Designing a minibinder against a CENP-V/GFA domain protein

The chemical problem at this site is to cover a surface that mixes charge, nonpolar side chains and backbone. The target, a CENP-V/GFA domain-containing protein from Pseudomonadota, presents strands in which arginines lie among glycines and isoleucines, bordered by loops that carry cysteine, proline and acidic residues. A binder must fit this uneven surface while finding partners for the polar groups it shields from water.

Target sequence: MEAFGNELAGGCHCGNIRYRLQTGKSPAELPLRSCRCSFCRRIGARYTADPEGALRIGIADPAAVSRYRFASGVVDFLVCRRCGGMPAALTGIDGRTFGIVNANTLQTPLEGDAPVVDFSAETPEAGRERRRRTWIGRVTLPEGMEAPG

Starting binder, 68 residues: GRISTAELRREFERLKREGDGSPEAYAELARRAMMNDEFFDFLIRVPYRKIRSARGALELFFAELEAQ

This is the structural model for those sequences.
């Protein structure tokens, strides 16, 4: 395992979906933002990531996980069917899995402002390149779990 | 908080010994088990489709430990 400075754990409230984020950044250094889109606004998500970090996601009961997609369908939001939490989202770019974490689901809260950003004017290509640059680029999913499209 | 593998084993064996650990009781134990590093790492390694229930996940985990 590569040595990172920090490991941040979190997940949905009931624990069915949990993750470990390995990062060289301290919690204070991690970016934090909110998305204006209608889904993210309704769930109150605040997002964080480290492009050079690694995210490992574990799921205790696969039958209790929904992969929610809307609009262009390029992002899979992992929603727990038992407690309703949405701890992480995934996207596929050129055969690689990228991820982003809902910081509200971290075991240790991130402090600070989460500026609201609006991506609605982006072309699909611009959005894809933004995610490639800013999302977590090393994501490990349970063996055999379908990768995002 | 975290839960040790020894505590997980004791709780799992208790549910089995009492003869009727409910599906909900096994589900709760499996979710607590997500706080255990060995169990978490196991869930990433085992084929996702082999896990058919919370009890099944725990059974597979302890069977693997016994094989070591």
């Amino acid at each position: 395992m590569e040595a990172f400075g920090n490991e941040l754990a979190g997940g949905c409230h009931c624990g069915n979906i949990r993750y470990r984020l390995q990062t060289g950044k301290s919690p204070a250094e991690l970016p934090l933002r909110s998305c204006r889109c209608s889904f993210c606004r309704r769930i109150g998500a605040r997002y964080t990531a480290d492009p050079e970090g690694a995210l490992r996601i574990g799921i205790a009961d696969p039958a209790a996980v929904s992969r929610y997609r809307f609009a262009s369908g390029v992002v899979d939001f992992l929603v727990c069917r038992r407690c309703g939490g949405m701890p992480a989202a995934l996207t596929g770019i050129d055969g690689r899995t990228f991820g982003i974490v809902n910081a509200n689901t971290l075991q240790t809260p991130l402090e600070g402002d989460a500026p609201v950003v609006d991506f609605s004017a982006e072309t699909p290509e611009a959005g894809r390149e933004r995610r490639r640059r800013t999302w977590i680029g090393r994501v490990t999913l349970p063996e055999g779990m379908e990768a995002p499209g | 908080g975290r839960i040790s593998t020894a505590e997980l084993r004791r709780e799992f064996e208790r549910l089995k010994r009492e003869g009727d650990g409910s599906p909900e009781a096994y589900a709760e134990l499996a979710r607590r088990a997500m706080m255990n590093d060995e169990f978490f790492d196991f869930l990433i390694r085992v084929p996702y489709r082999k896990i058919r229930s919370a009890r099944g996940a725990l059974e597979l985990f302890f069977a693997e430990l016994e094989a070591q």

All structures and changes in binding described here come from computation, and none has been measured.

In the starting design, the binder's third helix lies across the target's strands, with Asp37 and Asp41 forming salt bridges to target Arg20 and Arg56. The binder's second helix meets the target loop around Cys14, and the loop after its third helix reaches toward target Pro62 and Pro142. Each candidate is a mutation of the running best and is compared with it. Mutations always refer to the binder.

Candidate 1. With A30V, computed binding goes down. Ala30, in the binder's second helix, only grazes target Ala60, and the larger valine makes no more of that contact. Elsewhere, binder Arg31 loses its hydrogen bond to the backbone of target Cys14 and binder Met35 leaves target Arg18, although binder Tyr48 picks up target Gly144. The branched side chain may shift the helix enough to disturb its neighbours. The starting design remains the running best.

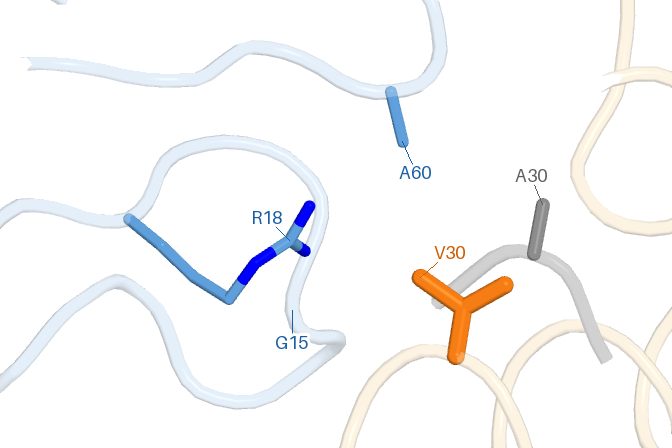
A30V is shown near target Gly15, Arg18 and Ala60, with the old side chain in gray, the new one in orange and target residues in blue. Only one of the repeated predictions is pictured each time, with dashes for its possible hydrogen bonds; the description keeps to bonds found in a majority of the models.

Candidate 2. A33S leaves predicted binding essentially unchanged. Neither the alanine nor the serine at this position in the second helix keeps a lasting contact with the target. The added hydroxyl has no partner across the interface in this pose, and the mutation is not kept.

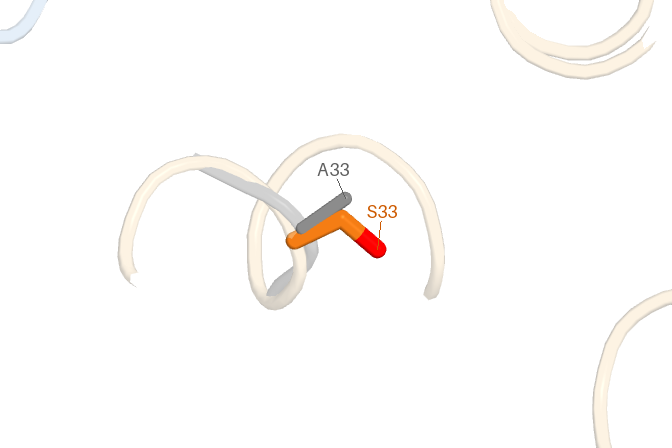
A33S is shown in close-up, with no target residue near enough to be drawn.

Candidate 3. R31E makes the design far less likely to bind, by the model. Binder Arg31, in the second helix, hydrogen-bonds to the backbone of target Cys14 and lies against Cys14, Gly15 and Asn16. It is also close to target Arg82, so reversing its charge might seem helpful, yet the glutamate variant has no reliably placed complex. Arginine's reach and fit along this loop probably matter more than the repulsion. Arg31 stays.

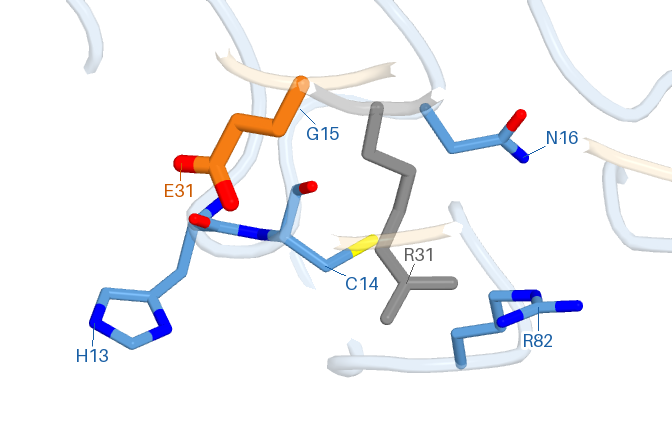
R31E is shown beside the target loop from His13 to Asn16 and target Arg82.

Candidate 4. Predicted binding is stronger with A27Y. Ala27, earlier in the second helix, makes no persistent contact, whereas tyrosine reaches target Cys14, Asn16, Asp61 and Arg82. Binder Arg2 also no longer sits near the like charge of target Arg20. The likely benefit is that a broad ring spans a gap and covers surface that a methyl group cannot reach. This candidate becomes the running best.

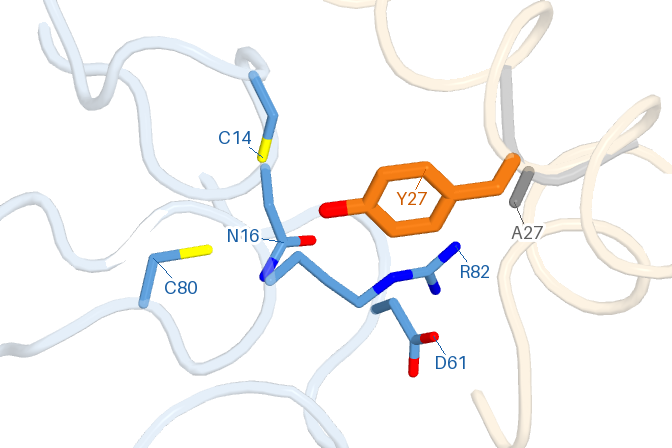
A27Y is shown with target Cys14, Asn16, Asp61, Cys80 and Arg82.

Candidate 5. A54V improves predicted binding. In the binder's fourth helix, Ala54 only brushes target Ala60 and Asp61, while valine rests against Asp61. Binder Tyr27 now hydrogen-bonds to that same aspartate, though it gives up target Asn16, and binder Met34 loses contact with target Ile59 and Ala60. A little more nonpolar bulk seems to settle the binder around Asp61. The running best now carries A27Y+A54V.

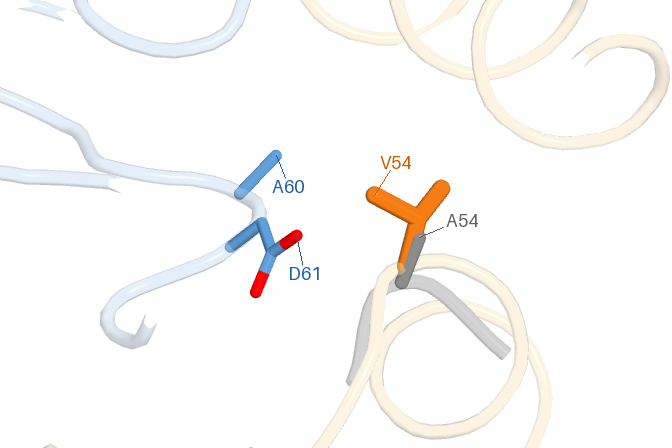
A54V is shown next to target Ala60 and Asp61.

Candidate 6. Y27D sends computed binding sharply down. Binder Tyr27 lies against target Asp61 and Arg82 and hydrogen-bonds to Asp61, but with aspartate in its place the model finds no dependable pose. Aspartate could in principle pair with the arginine. However, it is much shorter, lacks the ring and would bring negative charge toward Asp61, any of which could contribute to the loss. Tyr27 is retained.

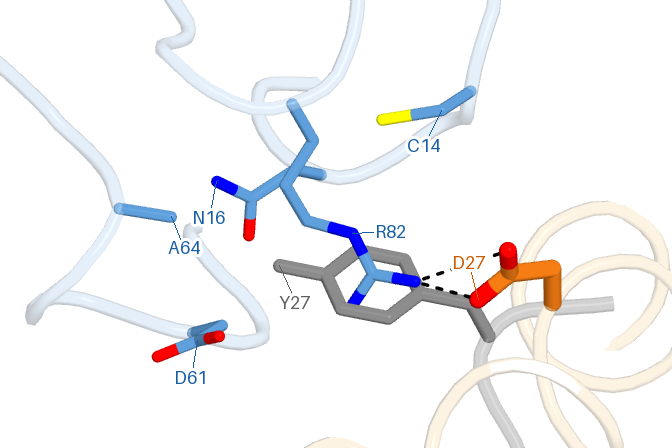
Y27D is shown among target Cys14, Asn16, Asp61, Ala64 and Arg82.

Candidate 7. After I44Q, predicted binding is about the same. Ile44, in the binder's third helix, sits against target Arg56 and Ile57. Glutamine trades that packing for a hydrogen bond to the backbone of Ile57, and the main-chain hydrogen bond to target Glu143 survives. The polar contact appears to make up for the nonpolar ones without bettering them, so the running best keeps isoleucine.

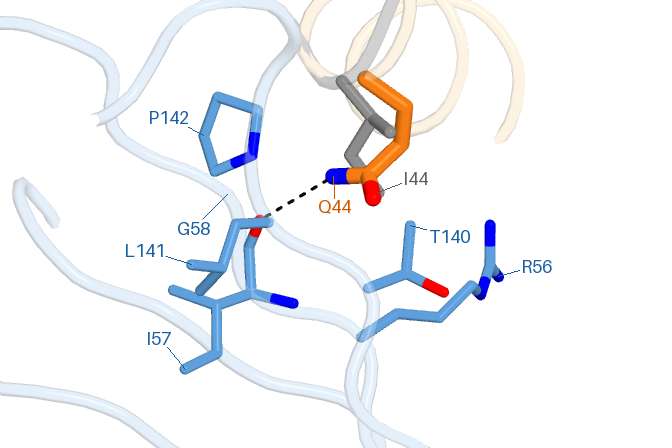
I44Q is shown between target Arg56 to Gly58 and target Thr140 to Pro142.

Candidate 8. F40R gives much weaker predicted binding. Phe40, in the binder's third helix, covers two stretches of target strand, Arg18 to Arg20 and Arg56 to Gly58. The arginine variant cannot be placed with confidence. It presumably sacrifices a flat nonpolar fit while bringing positive charge into a patch already lined with arginines. The mutation is dropped.

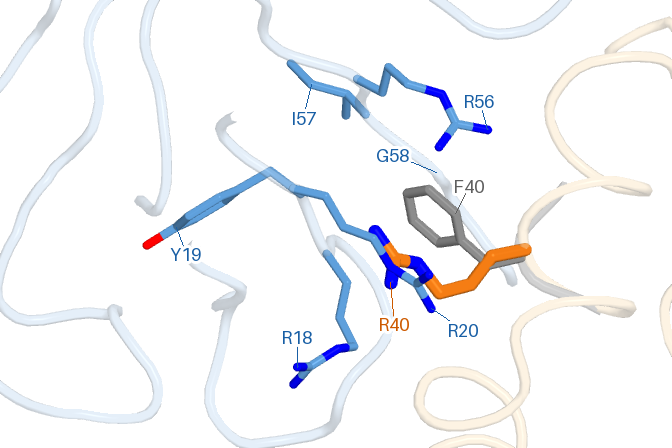
F40R, laid onto the earlier design's pose, is shown over target Arg18 to Arg20 and Arg56 to Gly58.

Candidate 9. With F40Y, the design is much less likely to bind, by the model. Tyrosine keeps the ring that binder Phe40 lays on the target's strands and adds only a hydroxyl, yet no trustworthy pose emerges. Charge alone therefore cannot account for the sensitivity of this position. The tip of the ring may have no spare room, or no partner for a buried polar group. Phenylalanine stays.

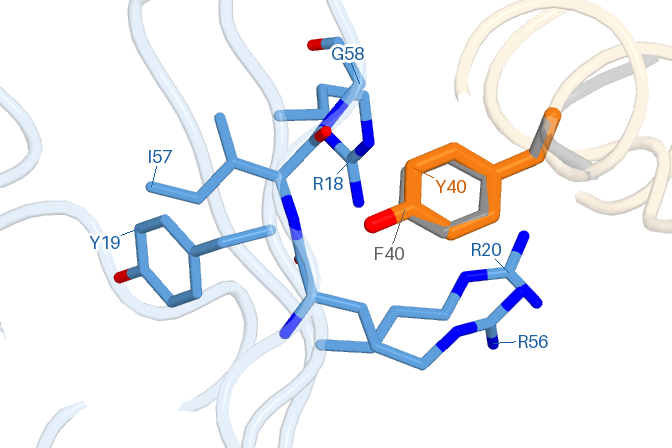
F40Y is superimposed on the earlier design's pose, with target Arg18 to Arg20 and Arg56 to Gly58 drawn.

Candidate 10. F40W greatly reduces predicted binding. Tryptophan offers more aromatic surface to the strands under binder Phe40, but this variant also lacks a convincing pose. All three replacements are longer or bulkier than phenylalanine and add a polar group, which suggests a snug site suited to a plain nonpolar ring. The running best is still A27Y+A54V.

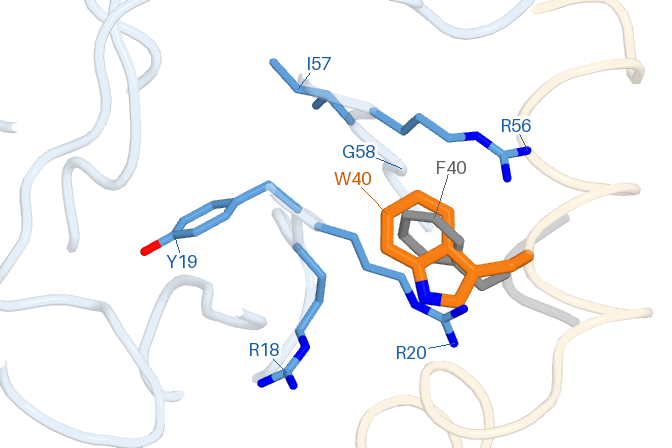
F40W is shown against target Arg18, Tyr19, Arg20, Arg56, Ile57 and Gly58.

Candidate 11. A33S, now made on the A27Y+A54V design, sends computed binding far up. Where Ala33 has no stable contact, serine hydrogen-bonds to target Arg18 through both its side chain and its backbone. The backbone of binder Ala30 also bonds to Arg18, and binder Arg31 gains contact with target His13 and a main-chain hydrogen bond with Cys14, while binder Met34 leaves target Gly58. The same mutation makes no difference in candidate 2, so the intervening mutations probably position the second helix where the hydroxyl can be used, though their separate roles are untested. The running best becomes A27Y+A33S+A54V.

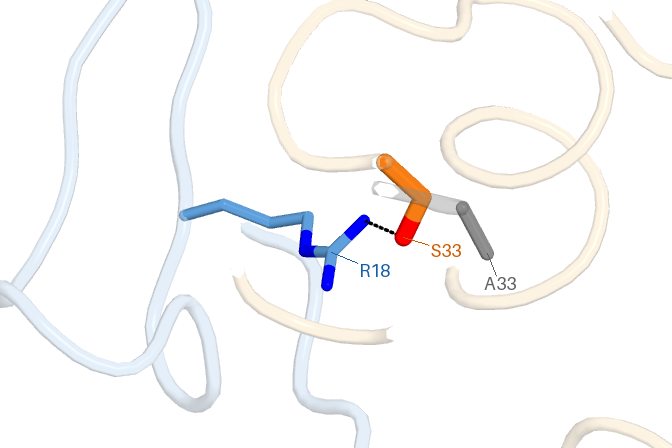
A33S is shown with target Arg18.

Candidate 12. Predicted binding holds roughly level with F39L. Phe39, in the binder's third helix, leans on target Arg18, and leucine makes only glancing contact with it. That packing seems to contribute little, in contrast to the packing of neighbouring Phe40. The mutation is not carried forward.

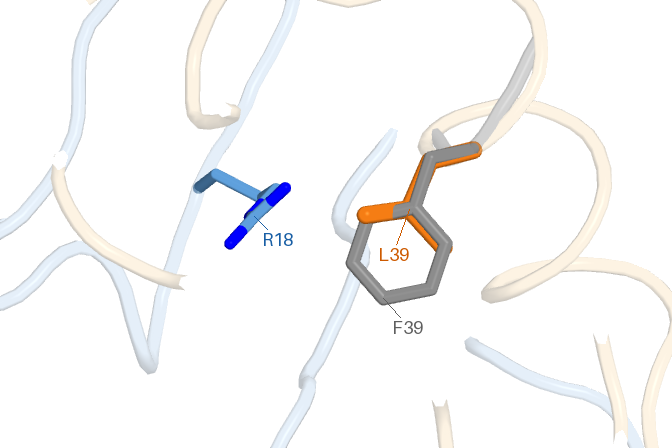
F39L is shown beside target Arg18.

Candidate 13. Y48R makes predicted binding much weaker. From the loop after the binder's third helix, Tyr48 nestles among target Ile59, Pro62, Pro142 and Met145 and forms a main-chain hydrogen bond with Glu143. Arginine still touches both prolines and the methionine, and adds target Gly144, but loses Ile59 and the hydrogen bond. A flexible, charged side chain probably fills this nonpolar recess poorly and holds the loop less well in register. Tyr48 is kept.

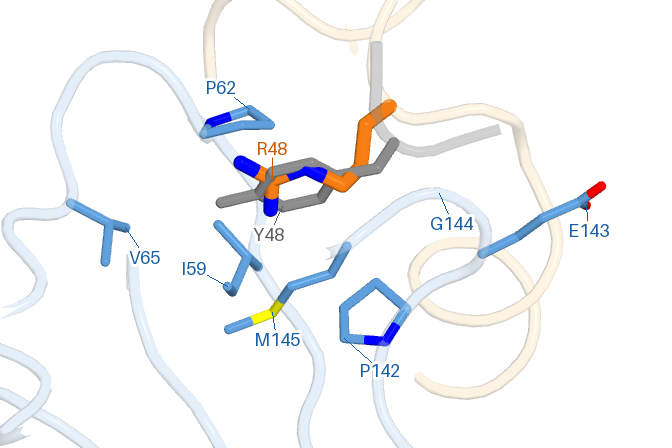
Y48R is shown with target Ile59, Pro62, Val65 and the stretch from Pro142 to Met145.

Candidate 14. On reverting position 27 with Y27A, computed binding drops steeply. Alanine retains none of the tyrosine's contacts with target Cys14, Asp61 and Arg82, including the hydrogen bond to Asp61. Binder Arg31 also loses its main-chain bond with Cys14, and binder Arg2 returns to the vicinity of target Arg20. Together with Y27D, this suggests that the tyrosine helps seat the whole second helix and is still needed alongside Ser33 and Val54. It remains in the running best.

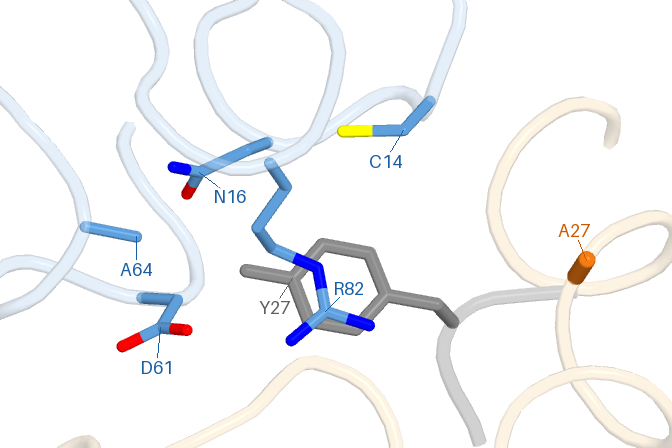
Y27A is shown near target Cys14, Asn16, Asp61, Ala64 and Arg82.

Candidate 15. L43I leaves the design far less likely to bind, by the model. Leu43, in the binder's third helix, contacts target Arg18, Ile59 and Ala60. Isoleucine keeps the first two but exchanges Ala60 for Gly58. Binder Tyr27 also loses its packing and hydrogen bond with target Asp61, and binder Arg31 loses its main-chain bond with target Cys14. The two side chains are isomers, so shape is the likely cause, with branching nearer the backbone shifting how the binder sits. Leucine is retained.

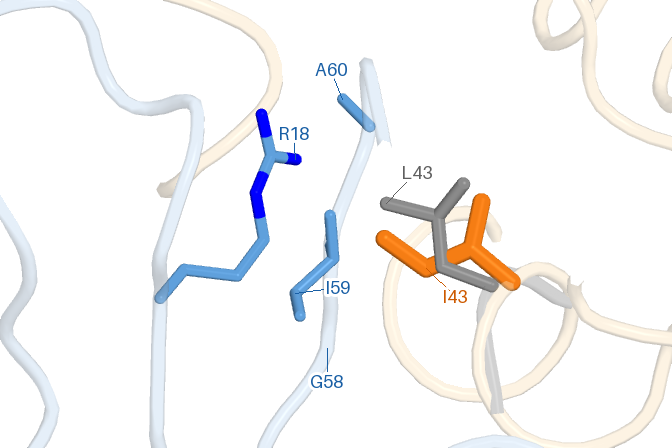
L43I is shown against target Arg18, Gly58, Ile59 and Ala60.

Candidate 16. Predicted binding is greatly reduced by R31Y. In the running best, binder Arg31 lies along target His13 and Cys14 and shares a main-chain hydrogen bond with Cys14. Tyrosine loses these contacts and hydrogen-bonds to target Gln107 instead. Binder Met34 gains target Gly15, but binder Tyr27 separates from target Asp61, the backbone of binder Ser33 releases target Arg18, and binder Arg2 again approaches target Arg20. As with R31E, the replacement apparently cannot reproduce arginine's fit along this loop, and it is not kept.

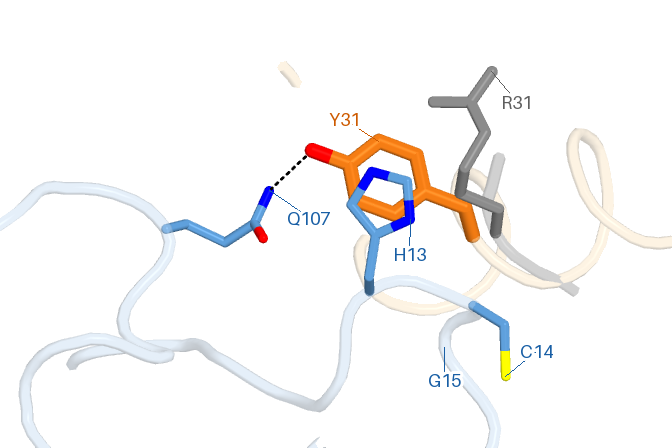
R31Y is shown with target His13, Cys14, Gly15 and Gln107.

The best design overall is candidate 11, A27Y+A33S+A54V. Its predicted binding is far stronger than that of the starting design, and its interface is modelled with confidence.

Final binder sequence: GRISTAELRREFERLKREGDGSPEAYYELARRSMMNDEFFDFLIRVPYRKIRSVRGALELFFAELEAQ

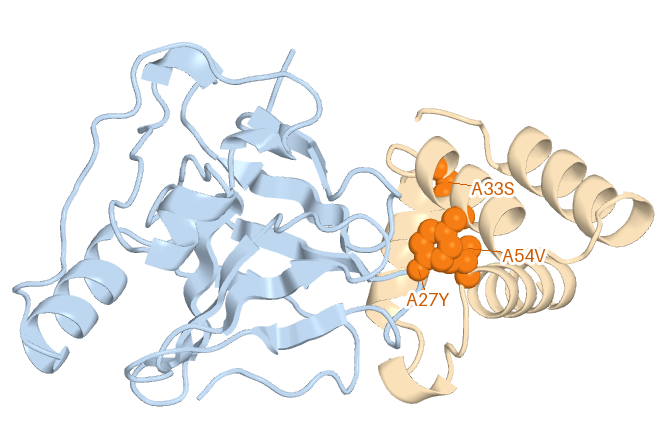
The whole final complex is shown with the target in pale blue, the binder in pale orange and the side chains that differ from the start as orange spheres.

Against this target, the predictions favor a closely fitted nonpolar centre: binder Phe40 over the strands bearing target Arg18 and Arg56, Leu43 against target Ile59 and Ala60, and Tyr48 among the target's prolines and Met145. Binder Asp37 and Asp41 pair with target Arg20 and Arg56 in both the starting and final designs, although neither is tested by mutation.

Around that centre, the predictions favor a tyrosine at binder position 27 and a compact nonpolar valine at 54, both meeting target Asp61, and an arginine at 31 along the Cys14 loop. With these in place, a serine at 33 can hydrogen-bond to target Arg18. Binder positions 39 and 44 are more forgiving, accepting leucine and glutamine respectively with little predicted change.

The changes to avoid are larger or more polar side chains at binder position 40, short ones at 27, glutamate or tyrosine at 31, arginine at 48, and branching next to the backbone at 30 or 43. Several of these unsettle contacts well away from the mutated residue, so each side chain is best judged by its effect on the whole modelled interface.